Client: My target is a peptidoglycan-binding protein from Nostocales: MTNVPPTLRLGMSGSYVERLQKELSERGYKLGPNGIDGNFDEYTENAVKEFQKDNNLTVDGVVAAETGPKLGASLA

The starting nanobody is: QLQLVESGGGLVQAGGSMRLSCAASGTISSYHLGWHRQAPGKQRELVAKIGERYGRYDDSVKGRFTISRDNTKNTVYLQMNSLKVEDTAVYYCAAELKYGPDTEYWGQGTQVTVSS

Predicted complex (target, then binder):
């Protein structure tokens, strides 16, 4: 039984946000000054939007059922 | 201030291969690295970018070009295979801080000319 990750968006924090930030940085998407800090800030939102654009997804800066699986199993 | 110097460009026959190198003046571990190109009369476009582990590529070069980095040598590479005349351009190495302000460094470029 696999936990479904929560929807991640600007203003959230925690371990799922850390996972998101790691996956983005490993693929060459820029993060903010504090790096992989578990805080979904404007830099993280921009990185998600760039990822969504590159993958022909809805460009809304929100990591949910459409975007999460594209970033890897840990966010599926 | 990071300086980047490209090398390895030149004239190559269509269908051929070429490897570009980009030497950095300092440690590159804090940067995402990339290659861009600019053909005459066109805008500079991203060719490939590499984060810590994975490269990502423009559709026009996917399957033909491979970006890689060697942090111990402060060098980034672009292996170009199955070259086409359309690949003719000045190729630029770029470095972008992984975290923090939008700071980019660019090389001077190296010419790649693909003849038919």
């Amino acid at each position: 039984m696999t936990n479904v990750p929560p929807t991640l968006r600007l203003g959230m924090s925690g371990s799922y946000v850390e996972r998101l930030q790691k996956e983005l940085s490993e693929r060459g998407y820029k993060l903010g000054p504090n790096g992989i800090d578990g805080n979904f800030d404007e830099y993280t939102e921009n990185a998600v939007k760039e990822f969504q654009k590159d993958n022909n997804l809805t460009v809304d800066g929100v990591v949910a059922a459409e975007t999460g699986p594209k970033l890897g199993a840990s966010l599926a | 201030q990071l300086q980047l110097v490209e090398s390895g460009g030149g004239l190559v026959q269509a269908g051929g291969s070429m490897r570009l190198s980009c030497a950095a003046s300092g440690t590159i571990s804090s940067y995402h690295l990339g290659w861009h190109r600019q053909a005459p009369g066109k805008q500079r476009e991203l060719v490939a970018k590499i984060g810590e582990r994975y490269g990502r590529y423009d559709d026009s070069v996917k399957g033909r070009f491979t970006i890689s980095r060697d942090n111990t040598k402060n060098t980034v590479y672009l292996q170009m295979n199955s070259l086409k005349v359309e690949d003719t351009a000045v190729y630029y190495c770029a470095a972008e801080l992984k975290y923090g302000p939008d700071t980019e460094y660019w090389g001077q470029g190296t010419q790649v000319t693909v003849s038919s």

How does it sit?

Consultant: The structures and binding effects here all come from computer models, not measurements. Numbering is sequential along each chain. In CDR1, His32 lies against target Ser25, Gly28 and Tyr29. In CDR2, Glu52, Arg53 and Tyr54 gather around target Glu26, while Arg56 forms a salt bridge with target Asp54. CDR3 follows the target loop from Lys30 to Gly35, largely through backbone hydrogen bonds.

Client: What about Glu52 to Ser, Tyr54 to Glu, Lys98 to Trp and Pro101 to Gln together?

Consultant: That variant ranks worse than the start. The original residues meet target Glu26, Arg27, Lys30 and Leu31, but the variant cannot be placed reliably, so the cause is unclear.

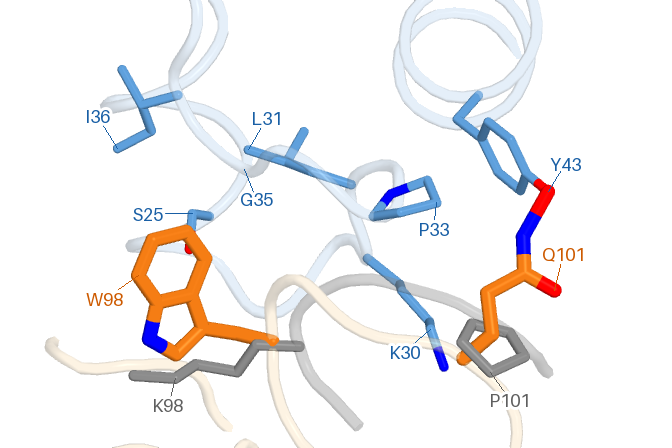
Lys98 to Trp and Pro101 to Gln near target Lys30 and Leu31, with old side chains gray, new ones orange and target residues blue. Each close-up shows one of several predicted models, with close polar atoms joined by dashes; the text follows the consensus of the predictions, so the two can differ.

Client: And Arg56 to Ser?

Consultant: It is predicted to be tolerated, without gain, so the start stays. The salt bridge to target Asp54 and packing against Tyr29 go, but binder Lys49 takes up both, which may compensate.

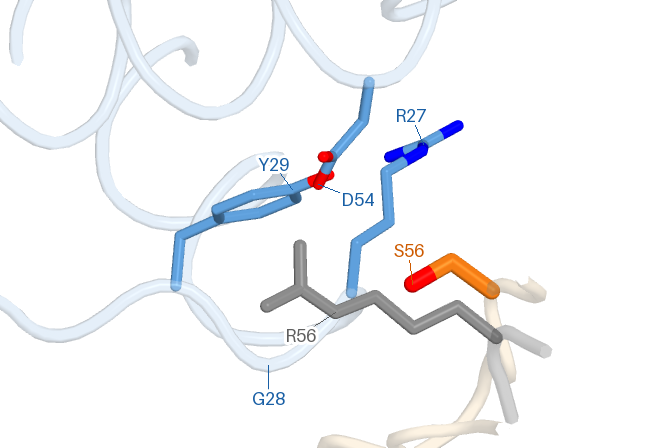
Arg56 to Ser beside target Tyr29 and Asp54.

Client: Lys98 to Met?

Consultant: This ranks better and becomes the best design so far. Either residue makes a backbone hydrogen bond with target Leu31, and binder Arg56 loses its bond to target Tyr29, so the contacts don't explain the gain. Removing a positive charge near target Lys30 might help.

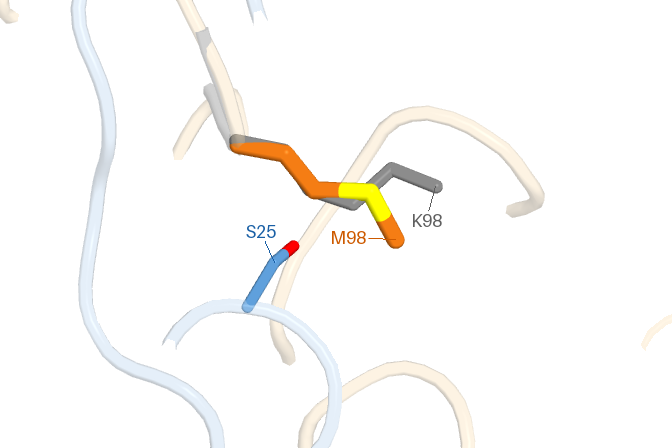
Lys98 to Met, shown with target Ser25.

Client: With Met98 kept, what does Tyr99 to Leu do?

Consultant: It gives a poorer predicted binder. Tyrosine's broad ring rests on target Leu31, Pro33 and Gly35, whereas leucine reaches only Gly35. Neighboring backbone bonds rearrange, and a new salt bridge from binder Asp102 to target Lys30 apparently falls short of compensating.

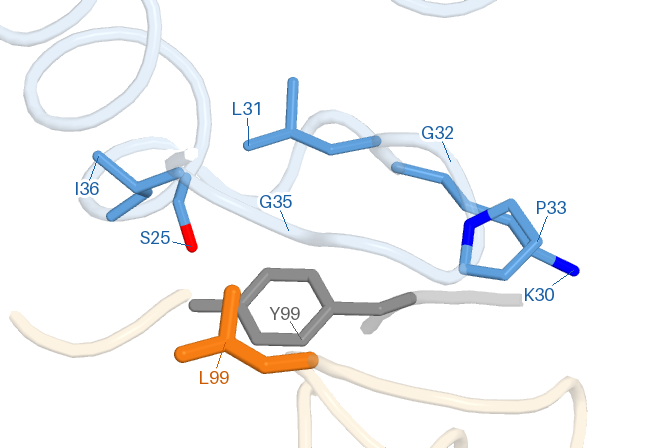
Tyr99 to Leu near target Leu31, Pro33 and Gly35.

Client: And Tyr99 to His?

Consultant: That ranks about level with the best design so far and isn't kept. The loop's bonds shift much as with leucine, but histidine lies against target Ile36 as well as Gly35. Its flat ring may be a closer substitute for tyrosine's.

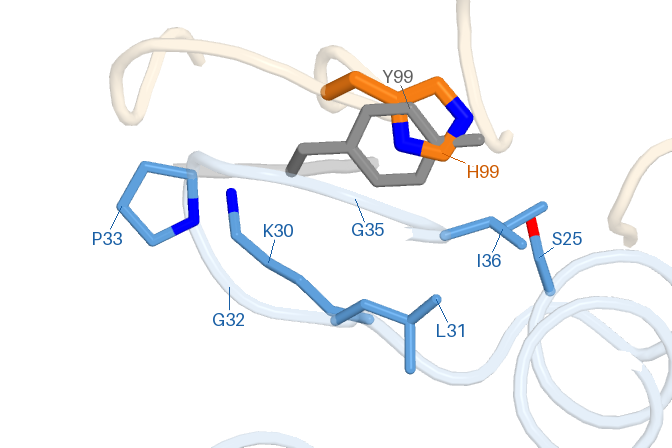
Tyr99 to His near target Gly35 and Ile36.

Client: How about Gly51 to Tyr, Tyr54 to Gln, Leu97 to Gly and Tyr99 to Phe?

Consultant: The combination is predicted to be very damaging, and its placement is uncertain. Binder Gly51 sits close to target residues 25 to 28, where a ring might not fit, but no single substitution can be blamed.

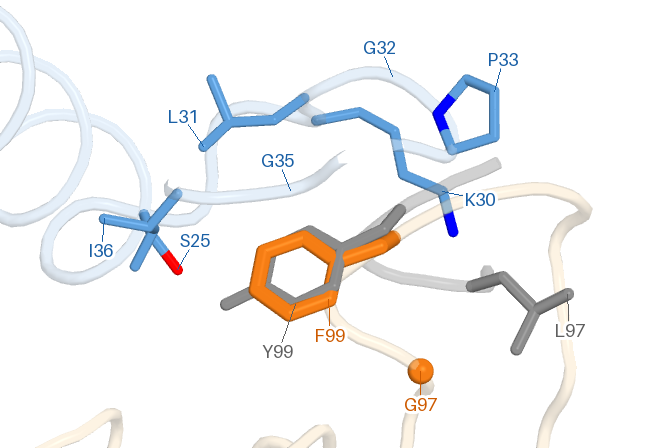
Tyr99 to Phe and Leu97 to Gly with target Lys30, Leu31 and Pro33.

Client: Glu96 to Asp, Leu97 to Pro, Tyr99 to His and Asp102 to Gln?

Consultant: This is a far better predicted binder, and all four join Met98 in the best design so far. Binder positions 96 and 102 previously only graze target Lys30. Now Asp96 forms a salt bridge with it, while Gln102 hydrogen-bonds to it and rests against target Gly32 and Pro33. Binder Pro97 and His99 make little contact, and the loop trades backbone bonds to target Lys30 and Leu31 for one between its Gly100 and target Pro33. Proline may stiffen this arrangement, but the credit belongs to the set.

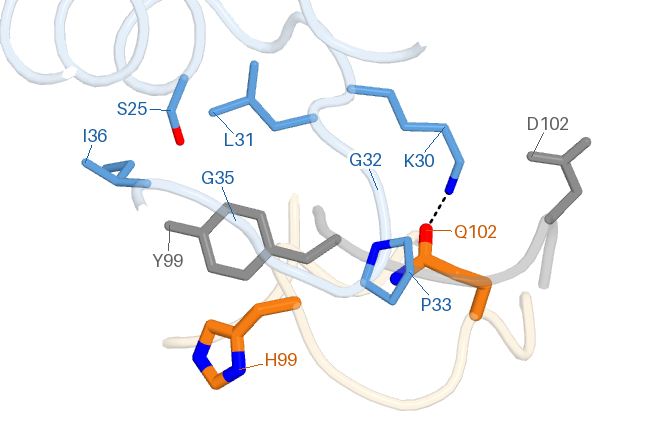
Tyr99 to His and Asp102 to Gln around target Lys30, Gly32 and Pro33.

Client: From there, Ile50 to Leu, Arg53 to Lys, Tyr54 to Arg and Gly100 to Pro?

Consultant: It ranks far worse, with no dependable structure to inspect. Beforehand, binder Arg53 and Tyr54 hold target Glu26, and binder Gly100 bonds to target Pro33. Proline lacks a backbone NH and could break that bond, though this is only one possible cause.

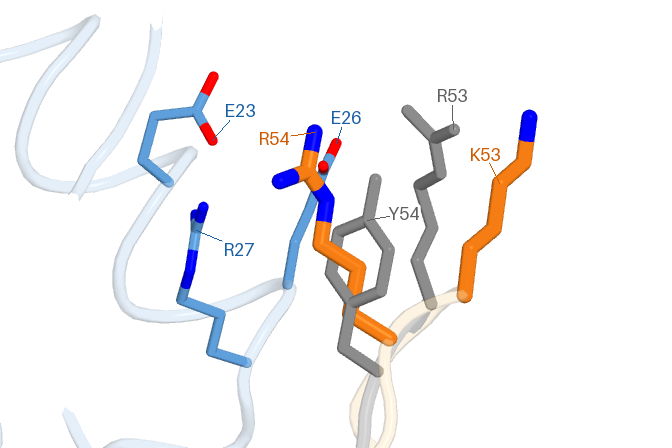
Tyr54 to Arg and Arg53 to Lys near target Glu23, Glu26 and Arg27.

Client: What about Tyr54 to Lys alone?

Consultant: That is predicted to be severely damaging. Lysine keeps tyrosine's backbone bond and packing, and even adds a salt bridge to target Glu23. However, it puts a positive charge beside target Arg27, and binder Glu52 loses hold of target Ser25. Repulsion plausibly outweighs the new pairing.

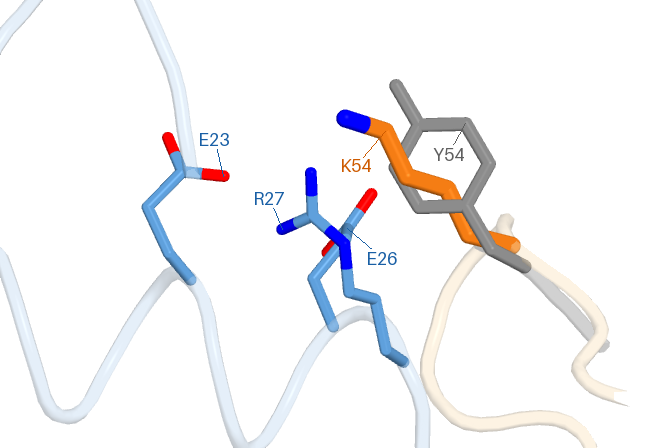
Tyr54 to Lys among target Glu23, Glu26 and Arg27.

Client: And Tyr54 to Arg?

Consultant: It too ranks far worse. The backbone bond to target Glu26 survives, but packing on that residue goes, and the Glu52 contacts with target Ser25 vanish again. Both basic replacements bring like charge close to target Arg27, suggesting that a neutral ring suits this spot better.

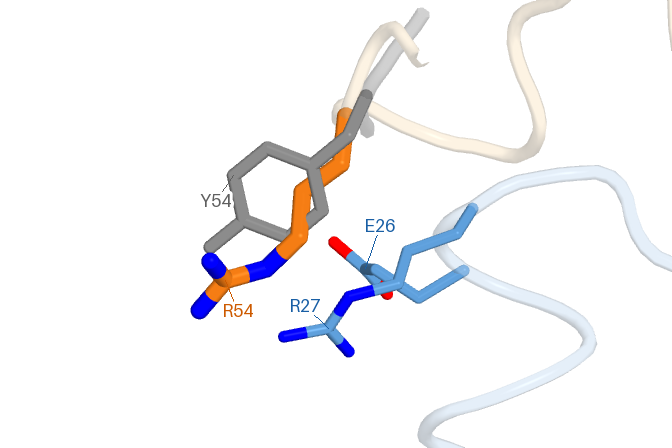
Tyr54 to Arg beside target Glu26 and Arg27.

Client: Arg56 to Thr?

Consultant: The ranking is essentially unchanged, so Arg56 stays. Threonine gives up contacts with target Gly28, Tyr29 and Asp54 and bonds to the backbone of target Arg27. As with serine, binder Lys49 settles against target Tyr29, perhaps making the long arginine dispensable.

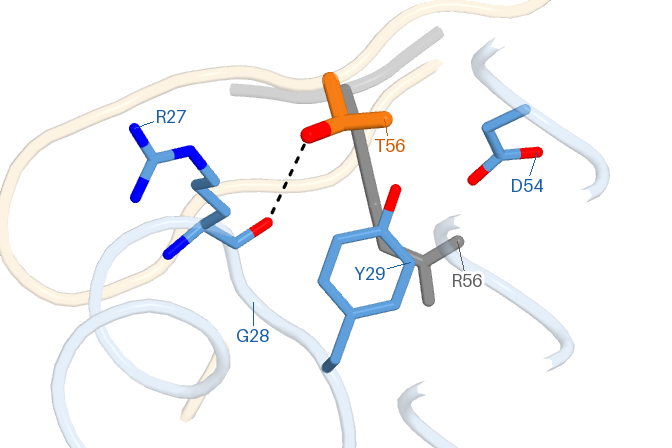
Arg56 to Thr with target Arg27, Tyr29 and Asp54.

Client: What of His32 to Leu, Arg53 to Lys, Tyr54 to Gly and His99 to Tyr?

Consultant: They make a much poorer predicted binder. Leucine cannot supply histidine's hydrogen bonds to target Ser25, and glycine has no ring to lay against target Glu26 and Arg27. Binder Lys53 pairs with target Glu23 instead of Glu26 and approaches the positive Arg27, while position 99 remains peripheral. Several of these changes could contribute.

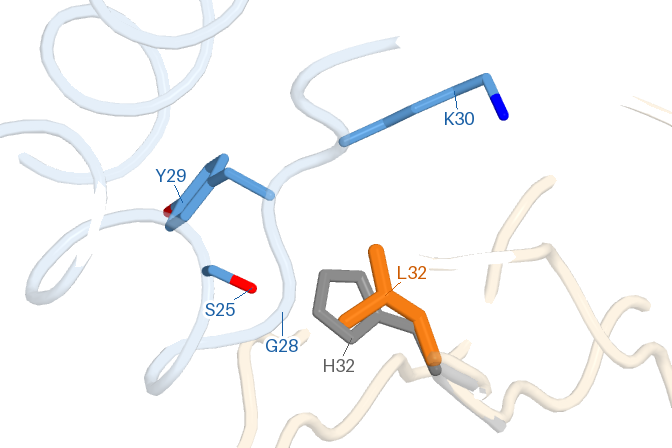
His32 to Leu near target Ser25, Gly28, Tyr29 and Lys30.

Client: Ser29 to Ile, His32 to Leu, Glu52 to Leu and His99 to Tyr?

Consultant: This variant ranks far worse. Binder positions 29 and 99 have little or no contact either way. The leucines remove hydrogen bonds to target Ser25 and the Glu26 backbone, which suggests that this helix end prefers polar partners, although neither substitution is tested alone.

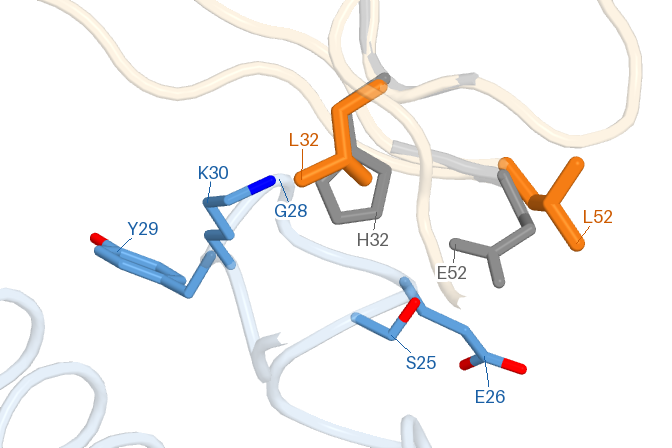
His32 to Leu and Glu52 to Leu around target Ser25, Glu26 and Gly28.

Client: What if Asp96 goes back to Glu?

Consultant: It is predicted to be tolerated, ranking about the same, and Asp96 remains. The longer acid lies against target Lys30 without the salt bridge, and binder Gln102 loses its hydrogen bond to that lysine. Those bonds alone therefore seem unlikely to explain the earlier CDR3 gain.

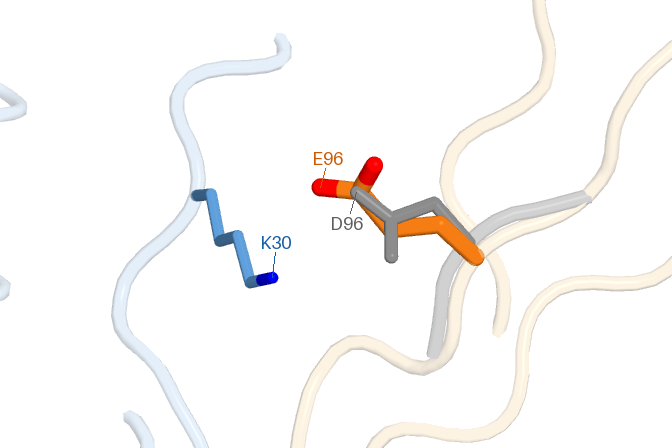
Asp96 to Glu beside target Lys30.

Client: His32 to Leu, Lys49 to Tyr, Glu52 to Asn and Arg56 to Phe?

Consultant: Together they are predicted to be highly damaging. They alter both partners of target Ser25, and remove the salt bridge to target Asp54 along with the binder lysine that can take it over. Without a trustworthy pose, those explanations remain tentative.

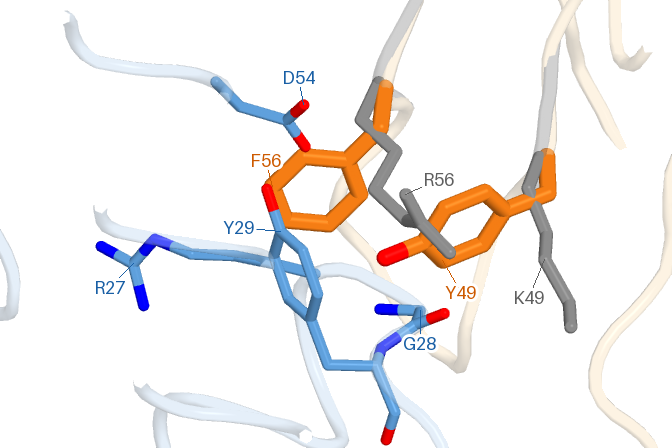
Arg56 to Phe and Lys49 to Tyr, laid onto the earlier design's pose, near target Tyr29 and Asp54.

Client: Glu52 to Asn, Asp96 to Glu, His99 to Ala and Gln102 to Ser?

Consultant: That is a far poorer predicted binder. Asn52 still meets target Glu26 but loses Ser25, and the short Ser102 no longer reaches target Gly32 and Pro33. Binder Glu96 keeps the salt bridge to target Lys30, and Ala99, like histidine, only skims the target loop. The losses at 52 and 102 are plausible causes, but can't be separated.

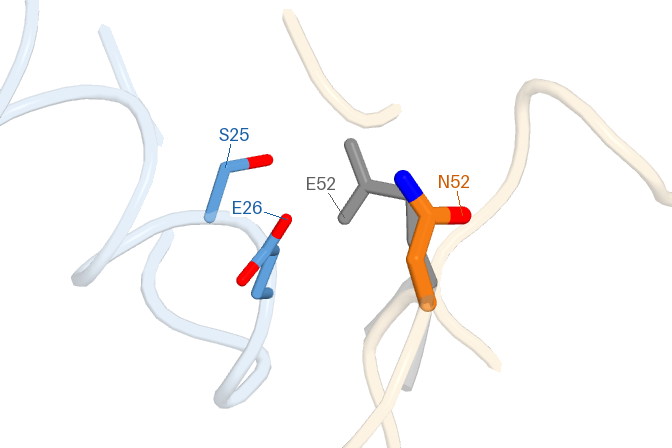
Glu52 to Asn beside target Ser25 and Glu26.

Client: Which design is best overall?

Consultant: The one carrying Glu96 to Asp, Leu97 to Pro, Lys98 to Met, Tyr99 to His and Asp102 to Gln. It ranks far better than the start, and its interface is predicted with confidence: QLQLVESGGGLVQAGGSMRLSCAASGTISSYHLGWHRQAPGKQRELVAKIGERYGRYDDSVKGRFTISRDNTKNTVYLQMNSLKVEDTAVYYCAADPMHGPQTEYWGQGTQVTVSS

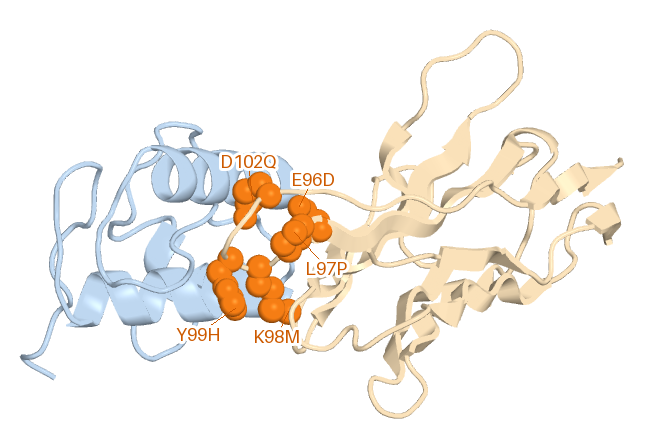
The final complex, with the target pale blue, the binder pale orange and side chains that differ from the start as orange spheres.

Client: So what does this target want from a binder?

Consultant: At the target's helix end, the predictions favor polar His32 and Glu52 bonding to target Ser25, positive Arg53 pairing with target Glu26, and neutral, aromatic Tyr54 against target Glu26 and Arg27. Of these, only Tyr54 is supported by single substitutions.

Along the target loop, they favor Met over Lys at binder position 98 and, as a set, an acid at 96 facing target Lys30, Pro97, His99, and Gln102 reaching target Gly32 and Pro33, with binder Gly100 supplying a backbone bond. Binder position 56 accepts small polar residues as well as arginine.

They argue against positive charge at binder position 54, against leucine at 99 in the earlier loop and, less certainly, against hydrophobic replacements at 32 and 52.